# A nanobody against a Cytophagales sulfurtransferase

The starting design is a nanobody (VHH) that sits against a largely hydrophobic patch and an adjoining strand of a sulfurtransferase from Cytophagales. All structures and binding outcomes here are computed predictions, and none has been measured in an experiment.

Target sequence: MKQIIEIELFDIEKLKNFLVVDIREREEFLEKNIGGINIPAHEITTRIAEIEAKENLVIVCSNGLRSSIMARVIHKKIPTANVYHLSEGIFQ

Starting design: QLQLVESGGGLVQAGGSLRLSCTASGSSWLMGWFRQGPGKEREFVAVINIFSGSTYYVDSVKGRFTISRDNAKNTLYLQMNSLKSEDTAVYYCAAIRTQLVFNLYWGKGTRVTVSS

Backbone model:
Amino acid sequence: MKQIIEIELFDIEKLKNFLVVDIREREEFLEKNIGGINIPAHEITTRIAEIEAKENLVIVCSNGLRSSIMARVIHKKIPTANVYHLSEGIFQ
Amino acid sequence: QLQLVESGGGLVQAGGSLRLSCTASGSSWLMGWFRQGPGKEREFVAVINIFSGSTYYVDSVKGRFTISRDNAKNTLYLQMNSLKSEDTAVYYCAAIRTQLVFNLYWGKGTRVTVSS
């Protein structure tokens, strides 16, 4: 599991083509988002098949706290994937 | 495709000021400025989160440069004050637009020369 540090935004070029997984609730996602696929954190286990074929994943939430925990959960379920998260989230 | 067009570069005396502009053809999540000096690799200068307005700067420009955005005009600015010769570079506008994955876009650059 790796973190994307906001001061290293040029590292985003190295992460292009990574699937963005937004783990916020549906209502949060519908109101404002950066794109990607929305899978609320509590649905990750039952919906893992939607993302498990992807080699590279970036897990996001508002401030990075939920995504740091969920990235570990996802990596355990897909050990072959490179799982990243945004340490400051999408709104910080 | 997102198009980015920079302007505002030029020749300025040390201690002077310039304001760079970047007009974007669409919306994005993050916008920022990078620069490439003679014989150097491209380096990060500043970024703004379009949603929150939060900004971040490389240490060497803190207190001298200000990034801002006019949402109505879809235009990014870099106000550069107290310019030094080491600020001489081609300045590039950059943007991240996300659909399913991150997409990174670059402008063609605008040249800034700071003379002593």

Residues are numbered sequentially along each chain, without an antibody numbering scheme.

The binder's CDR3 loop supplies much of the interface. Its Q99 and L100 form backbone hydrogen bonds with target G36 and V20, respectively. Around them, binder I96 touches target I12, T98 fits against target V20, I34 and G35, and V101 lies over target N17 and F18. Binder F102 reaches target V20 and V58, and L104 rests on target E13.

Outside CDR3, binder W29 lies against target I34, L86 and I90, and both it and binder N49 hydrogen bond to the I90 backbone. Binder F51 covers target K32, N33, I34 and F91, while S54 bonds to the backbone of target Q92. The binder's framework residues F44 and V47 meet target F10 and L9.

## The surface around target I34 and V20

In the first variant, T98->V is predicted to render the binder stickier toward the target than the starting design. Valine meets the same target residues as threonine: V20, I34 and G35. The side chains have nearly the same shape, but a methyl replaces the hydroxyl, which probably avoids the cost of burying a polar group among hydrocarbons. Elsewhere, binder W29 takes over from V47 in touching target L9, and binder F51 leaves target N33. The edit is carried forward.

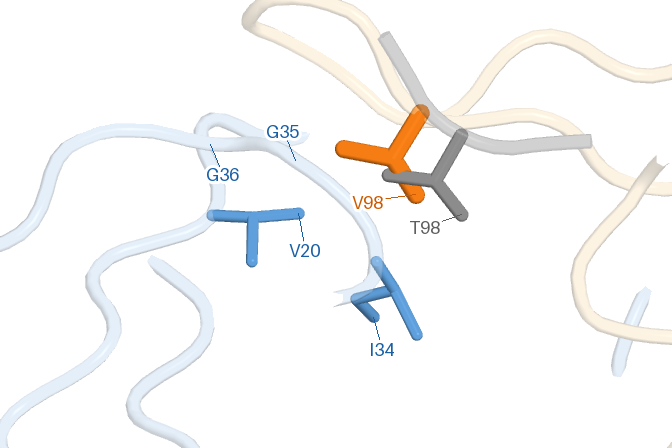
T98->V beside target V20, I34, G35 and G36, with the old side chain in gray, the new one in orange and target residues in blue. These views use one predicted model apiece and draw its polar contacts as dashes; the description keeps to bonds found in a majority of the models.

Computed against the best design so far, F51->S with N103->Q comes out about flat for binding. Serine keeps the contact with target F91 but gives up those the ring makes with K32 and I34. Binder position 103 has no lasting target contact as either residue, and binder Y56 gains a hydrogen bond to the backbone of target Q92. That bond may offset the lost packing, or the ring may simply contribute little. Neither edit is kept.

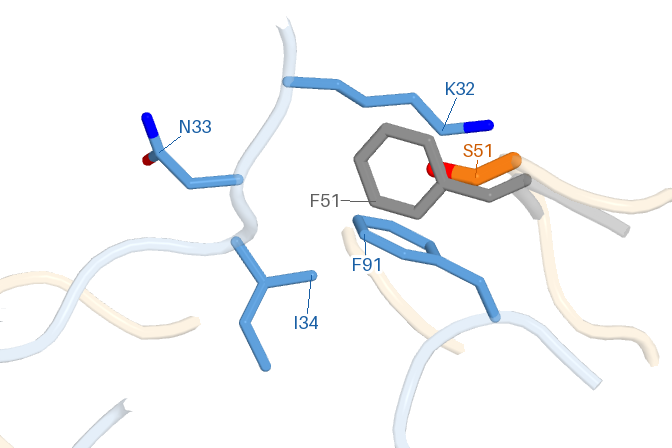
F51->S beside target K32, N33, I34 and F91.

For predicted binding to the target, V98->I is severely detrimental. Valine fits against target V20, I34 and G35, whereas the isoleucine variant cannot be placed reliably on the target. Both residues are hydrophobic and beta-branched, so the likely problem is a space too tight for one more carbon. V98 stays.

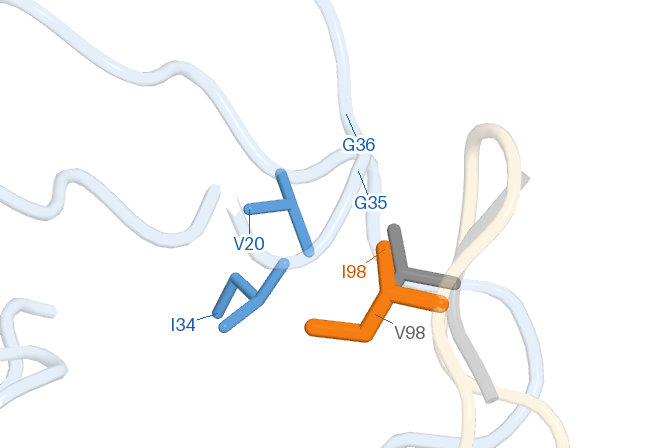
V98->I with target V20, I34, G35 and G36.

Here is what L30->I and L100->F together do to this binder: they sharply lower its predicted affinity. Beforehand, binder L30 touches target L9 and binder L100 pairs its backbone with target V20. Afterward, no dependable bound arrangement emerges. A ring at 100 might disturb the backbone pairing, or the altered branching at 30 might upset local packing, but the variant cannot separate the two. Both leucines remain.

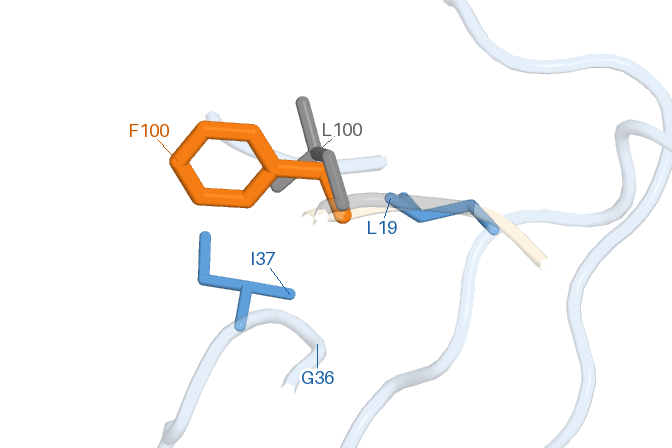
L100->F near target L19, G36 and I37.

The effect of V98->H on modelled binding is strongly negative. Valine's fit against target V20, I34 and G35 gives way to a complex too uncertain to read. Histidine is both larger and more polar, and together with threonine and isoleucine it suggests that this site prefers a small, nonpolar side chain. The edit is dropped.

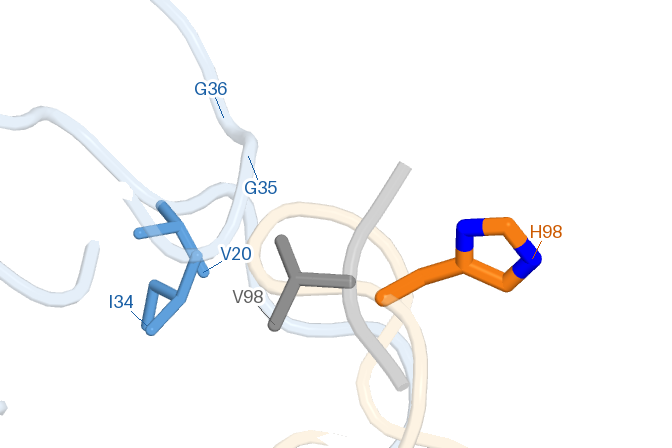
V98->H laid onto the earlier design's pose, with target V20, I34, G35 and G36.

## The patch around target I90 and the helix at E13

N49->Y is predicted to make the binder far less sticky toward the target. Asparagine hydrogen bonds to the backbone of target I90, and with tyrosine the binder finds no convincing position. A short amide can approach a backbone closely, while a bulky phenol probably loses the bond and crowds its neighbors. N49 is retained.

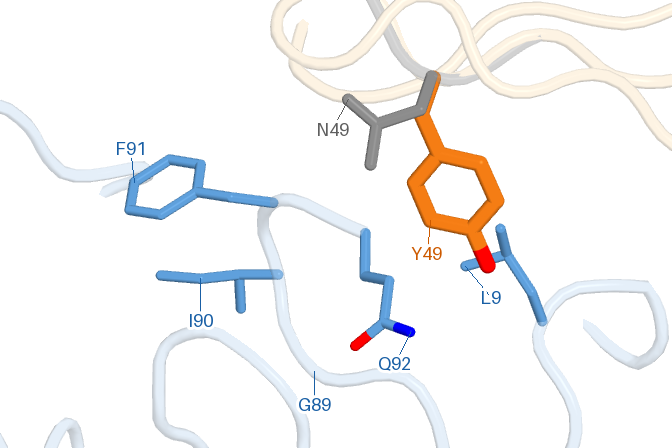
N49->Y laid onto the earlier design's pose, with target L9, G89, I90, F91 and Q92.

Set against the best design so far, L104->Q computes as strongly negative for binding. Leucine rests on target E13, presumably along the nonpolar stem of that side chain, and the glutamine variant yields no trustworthy complex. Glutamine might seem a reasonable neighbor for glutamate, and this contact alone does not explain so large a loss. Leucine may also help hold CDR3 in shape. It stays.

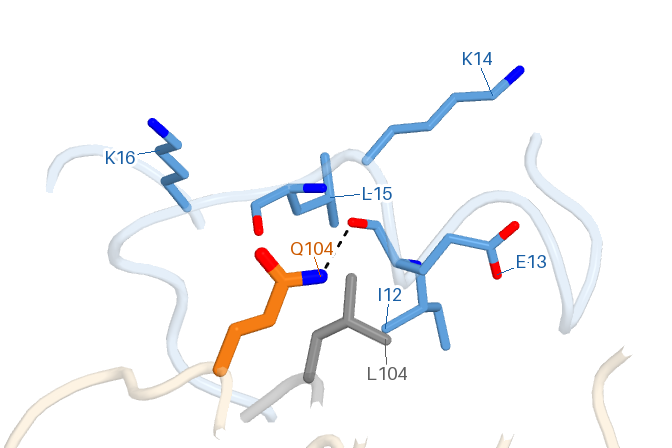
L104->Q beside target I12, E13, K14, L15 and K16.

For computed binding, W29->F is roughly neutral. Phenylalanine still covers target I34, L86 and I90, but it loses tryptophan's contact with target L9 and its hydrogen bond to the I90 backbone. Aromatic coverage of the patch therefore seems to matter more than that bond. The best design so far keeps W29.

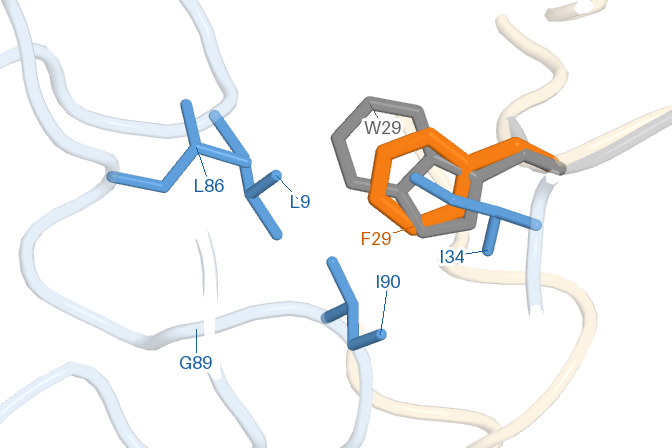
W29->F among target L9, I34, L86, G89 and I90.

What W29->A does to this binder is lower its expected affinity drastically. A lone methyl cannot span target L9, I34, L86 and I90 as the indole does, and the binder no longer settles into a credible pose. Since phenylalanine manages without the hydrogen bond, the missing hydrophobic bulk is the likelier cause. The edit is discarded.

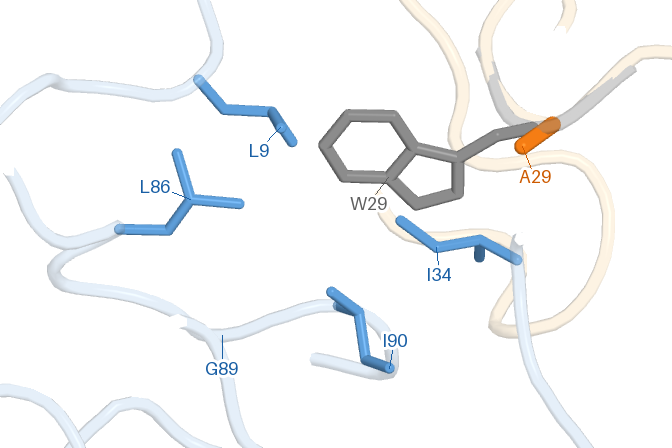
W29->A laid onto the earlier design's pose, with target L9, I34, L86, G89 and I90.

## The target stretch from L9 to V20

The joint effect of I96->V and V101->Y on predicted binding is positive. Binder V96 keeps the contact with target I12, and Y101 lies over target N17, F18 and L19, just as V101 does going into this variant. Binder F102 loses its backbone hydrogen bonds with target N17 and F18, so the contacts offer no clear reason for the gain. Tyrosine may cover the strand more fully, or valine may fit better at 96, but neither edit can be credited alone. Both are carried forward, joining V98.

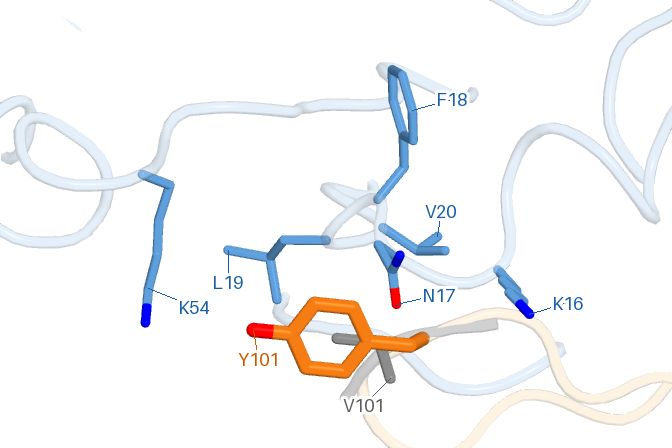
V101->Y with target K16, N17, F18, L19, V20 and K54.

In the next variant, L30->D and F51->L leave the modelled binder much less sticky. Binder L30 had been touching target L9, and F51 target K32, I34 and F91, but the new placement is too doubtful to compare. Because position 51 accepts serine in an earlier pair, suspicion falls on the charged aspartate in a nonpolar setting, although it is never tested alone. Neither edit is adopted.

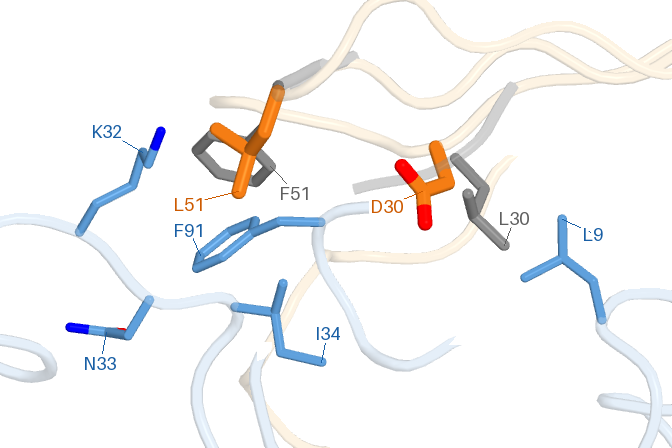
F51->L and L30->D laid onto the earlier design's pose, with target L9, K32, N33, I34 and F91.

Compared with the best design so far, F102->H has a steeply negative computed outcome for binding. Phenylalanine sits among target I12, L15, V20 and V58, all aliphatic, and the histidine variant has no well-defined pose. Histidine keeps a flat ring, but its nitrogens would probably give up water without finding hydrogen-bond partners among those side chains. The edit is set aside.

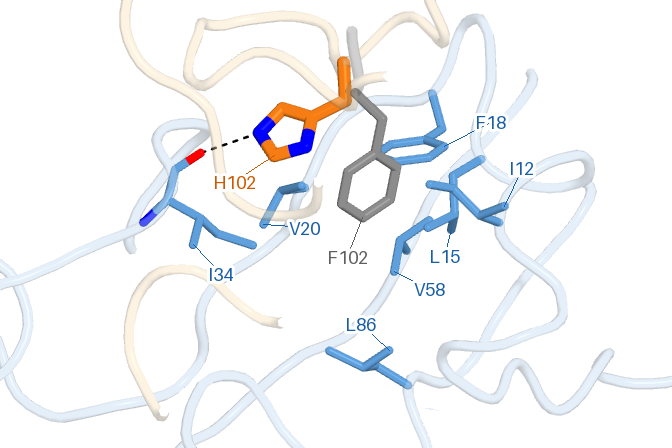
F102->H among target I12, L15, F18, V20 and V58.

## The face bearing target L86 to Q92

As far as predicted binding goes, W29->Y is about neutral. Tryptophan now touches target I12, I34, L86 and I90 and bonds to the I90 backbone, whereas tyrosine keeps only the packing with I34 and I90. Elsewhere, binder Y101 gains a hydrogen bond to target K54, and binder L100 leaves target L19. As with phenylalanine, another aromatic ring appears adequate without offering an advantage, so W29 remains.

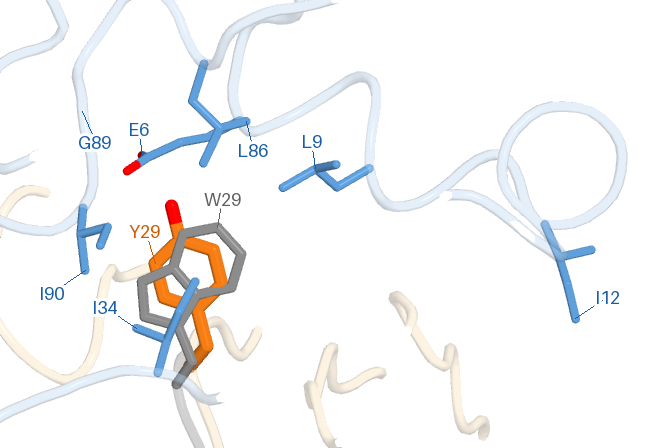
W29->Y with target L9, I12, I34, L86 and I90.

Here is what W29->V with Y56->N does: it lowers the binder's predicted affinity. Of tryptophan's contacts, valine retains only target I34. Binder Y56 just grazes target E88 and Q92, while N56 meets target F10. The rest of the interface shifts too, with binder L30 gaining target F10 and binder F34 gaining target I12 and E13. Meanwhile binder L100, F102 and L104 lose target L19, I12 and E13, respectively. Too little bulk at 29 would fit the alanine result, though the edit at 56 may contribute. Both are dropped.

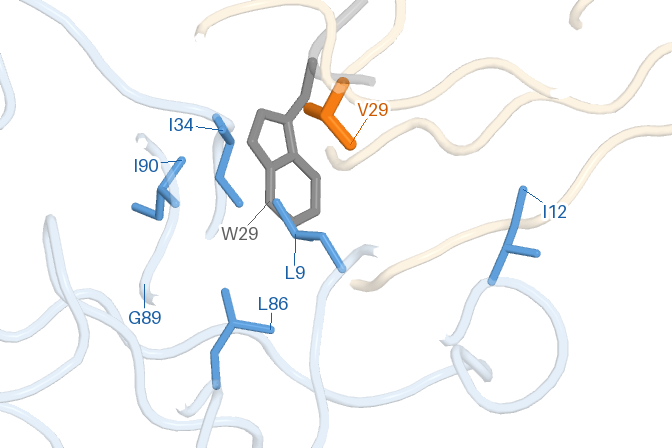
W29->V with target L9, I12, I34, L86 and I90.

The effect of Y56->Q on computed binding is essentially neutral. Glutamine trades tyrosine's glancing approach to target E88 and Q92 for contact with target L9, and binder L100 slips away from target L19. Position 56 seems peripheral enough to do without a ring. With no clear gain, Y56 stays.

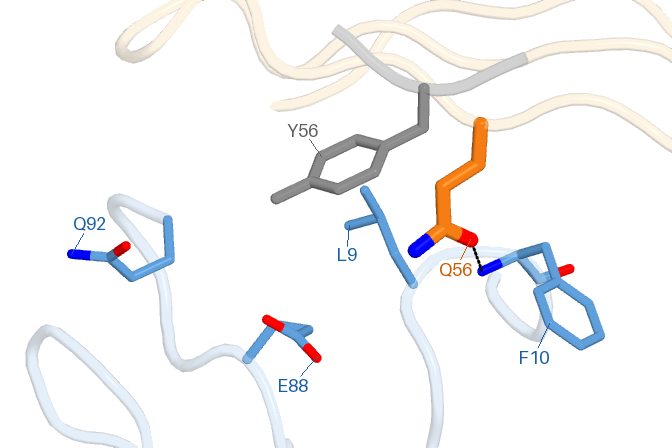
Y56->Q near target L9, F10, E88 and Q92.

## CDR3 against target I12 and F18

Y101->R is expected to render the binder far less sticky toward the target. Tyrosine lies across target N17, F18 and L19, while the arginine variant lacks a reliable docked position. Both valine and tyrosine are accommodated here, which points to a preference for an uncharged packing surface. Arginine's positive charge may also be unwelcome near target K16 and K54. Y101 is kept.

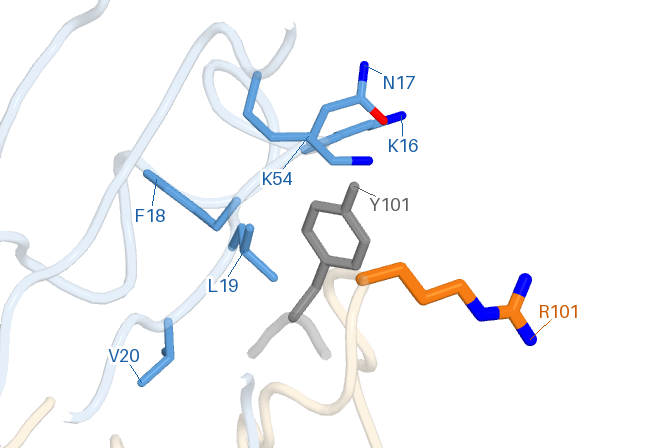
Y101->R with target K16, N17, F18, L19, V20 and K54.

Computed against the best design so far, V96->K is heavily negative for binding. Valine, like isoleucine before it, touches target I12, and with lysine the prediction settles on no clear complex. A long, charged side chain is probably hard to bury where compact hydrocarbons meet. V96 remains.

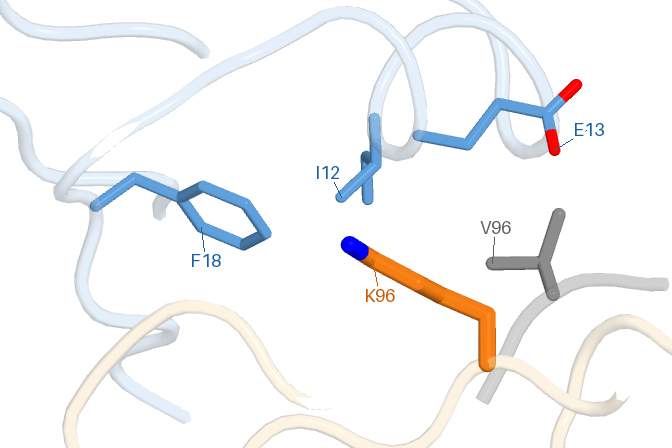
V96->K beside target I12, E13 and F18.

For predicted binding to the target, F102->V is beneficial. Phenylalanine reaches target I12, L15, V20 and V58, whereas valine touches target L15 and K16 and restores the backbone hydrogen bonds with target N17 and F18. Binder R42 gains a salt bridge with target E13, binder F34 also meets E13, and binder L30 reaches target I12, while binder L100 loses target L19.

Valine favors an extended backbone and may let CDR3 pair more closely with the target strand, outweighing the ring's lost contacts. Unlike histidine, it also keeps the position nonpolar. The edit is carried forward.

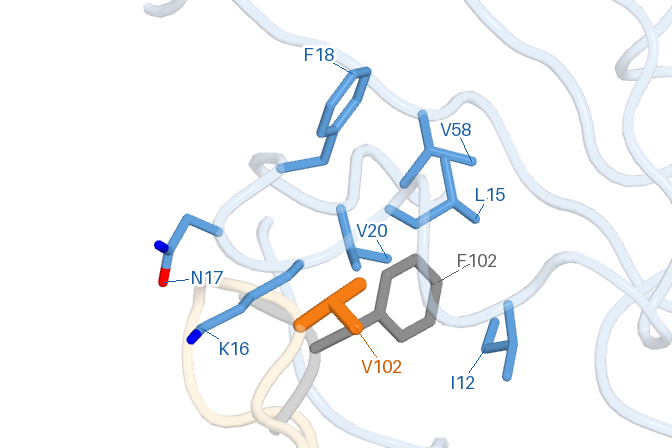
F102->V with target I12, L15, K16, N17, F18, V20 and V58.

## The whole interface

The best design overall combines I96->V, T98->V, V101->Y and F102->V, all in CDR3. Its predicted binding is far better than that of the starting design, and its interface is modelled with moderate confidence.

Final design: QLQLVESGGGLVQAGGSLRLSCTASGSSWLMGWFRQGPGKEREFVAVINIFSGSTYYVDSVKGRFTISRDNAKNTLYLQMNSLKSEDTAVYYCAAVRVQLYVNLYWGKGTRVTVSS

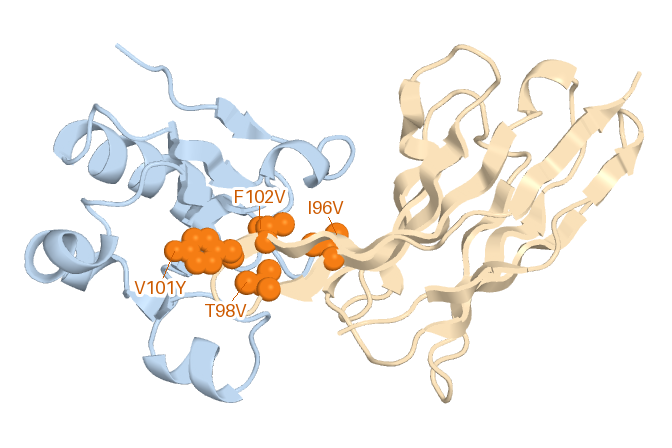
The whole final complex, with the target in pale blue, the binder in pale orange and the side chains that differ from the start as orange spheres.

The predictions favor a binder whose CDR3 backbone pairs with the target: Q99 with target G36, L100 with target V20, and V102 with target N17 and F18. The side chains around that pairing do best when uncharged and closely sized. Position 98 favors valine against target V20, I34 and G35, over both polar and larger alternatives. Position 96 suits a compact aliphatic residue at target I12, and 102 does better with valine than with either ring tried. Tyrosine at 101 covers the target strand and bonds to target K54, though its benefit is seen only together with V96.

Beyond that stretch, the predictions favor an aromatic ring at binder position 29 over target I34 and I90, asparagine at 49 for the I90 backbone, and leucine at 104 beside target E13. Binder positions 51, 56 and 103 appear more forgiving, on the evidence of a few substitutions.

They argue against positive charge at binder positions 96 and 101, polar replacements at 98, 102 and 104, added bulk at 49 and 98, and a small side chain at 29. The leucines at 30 and 100 are safest left in place, with the caveat that each is changed only as part of a pair.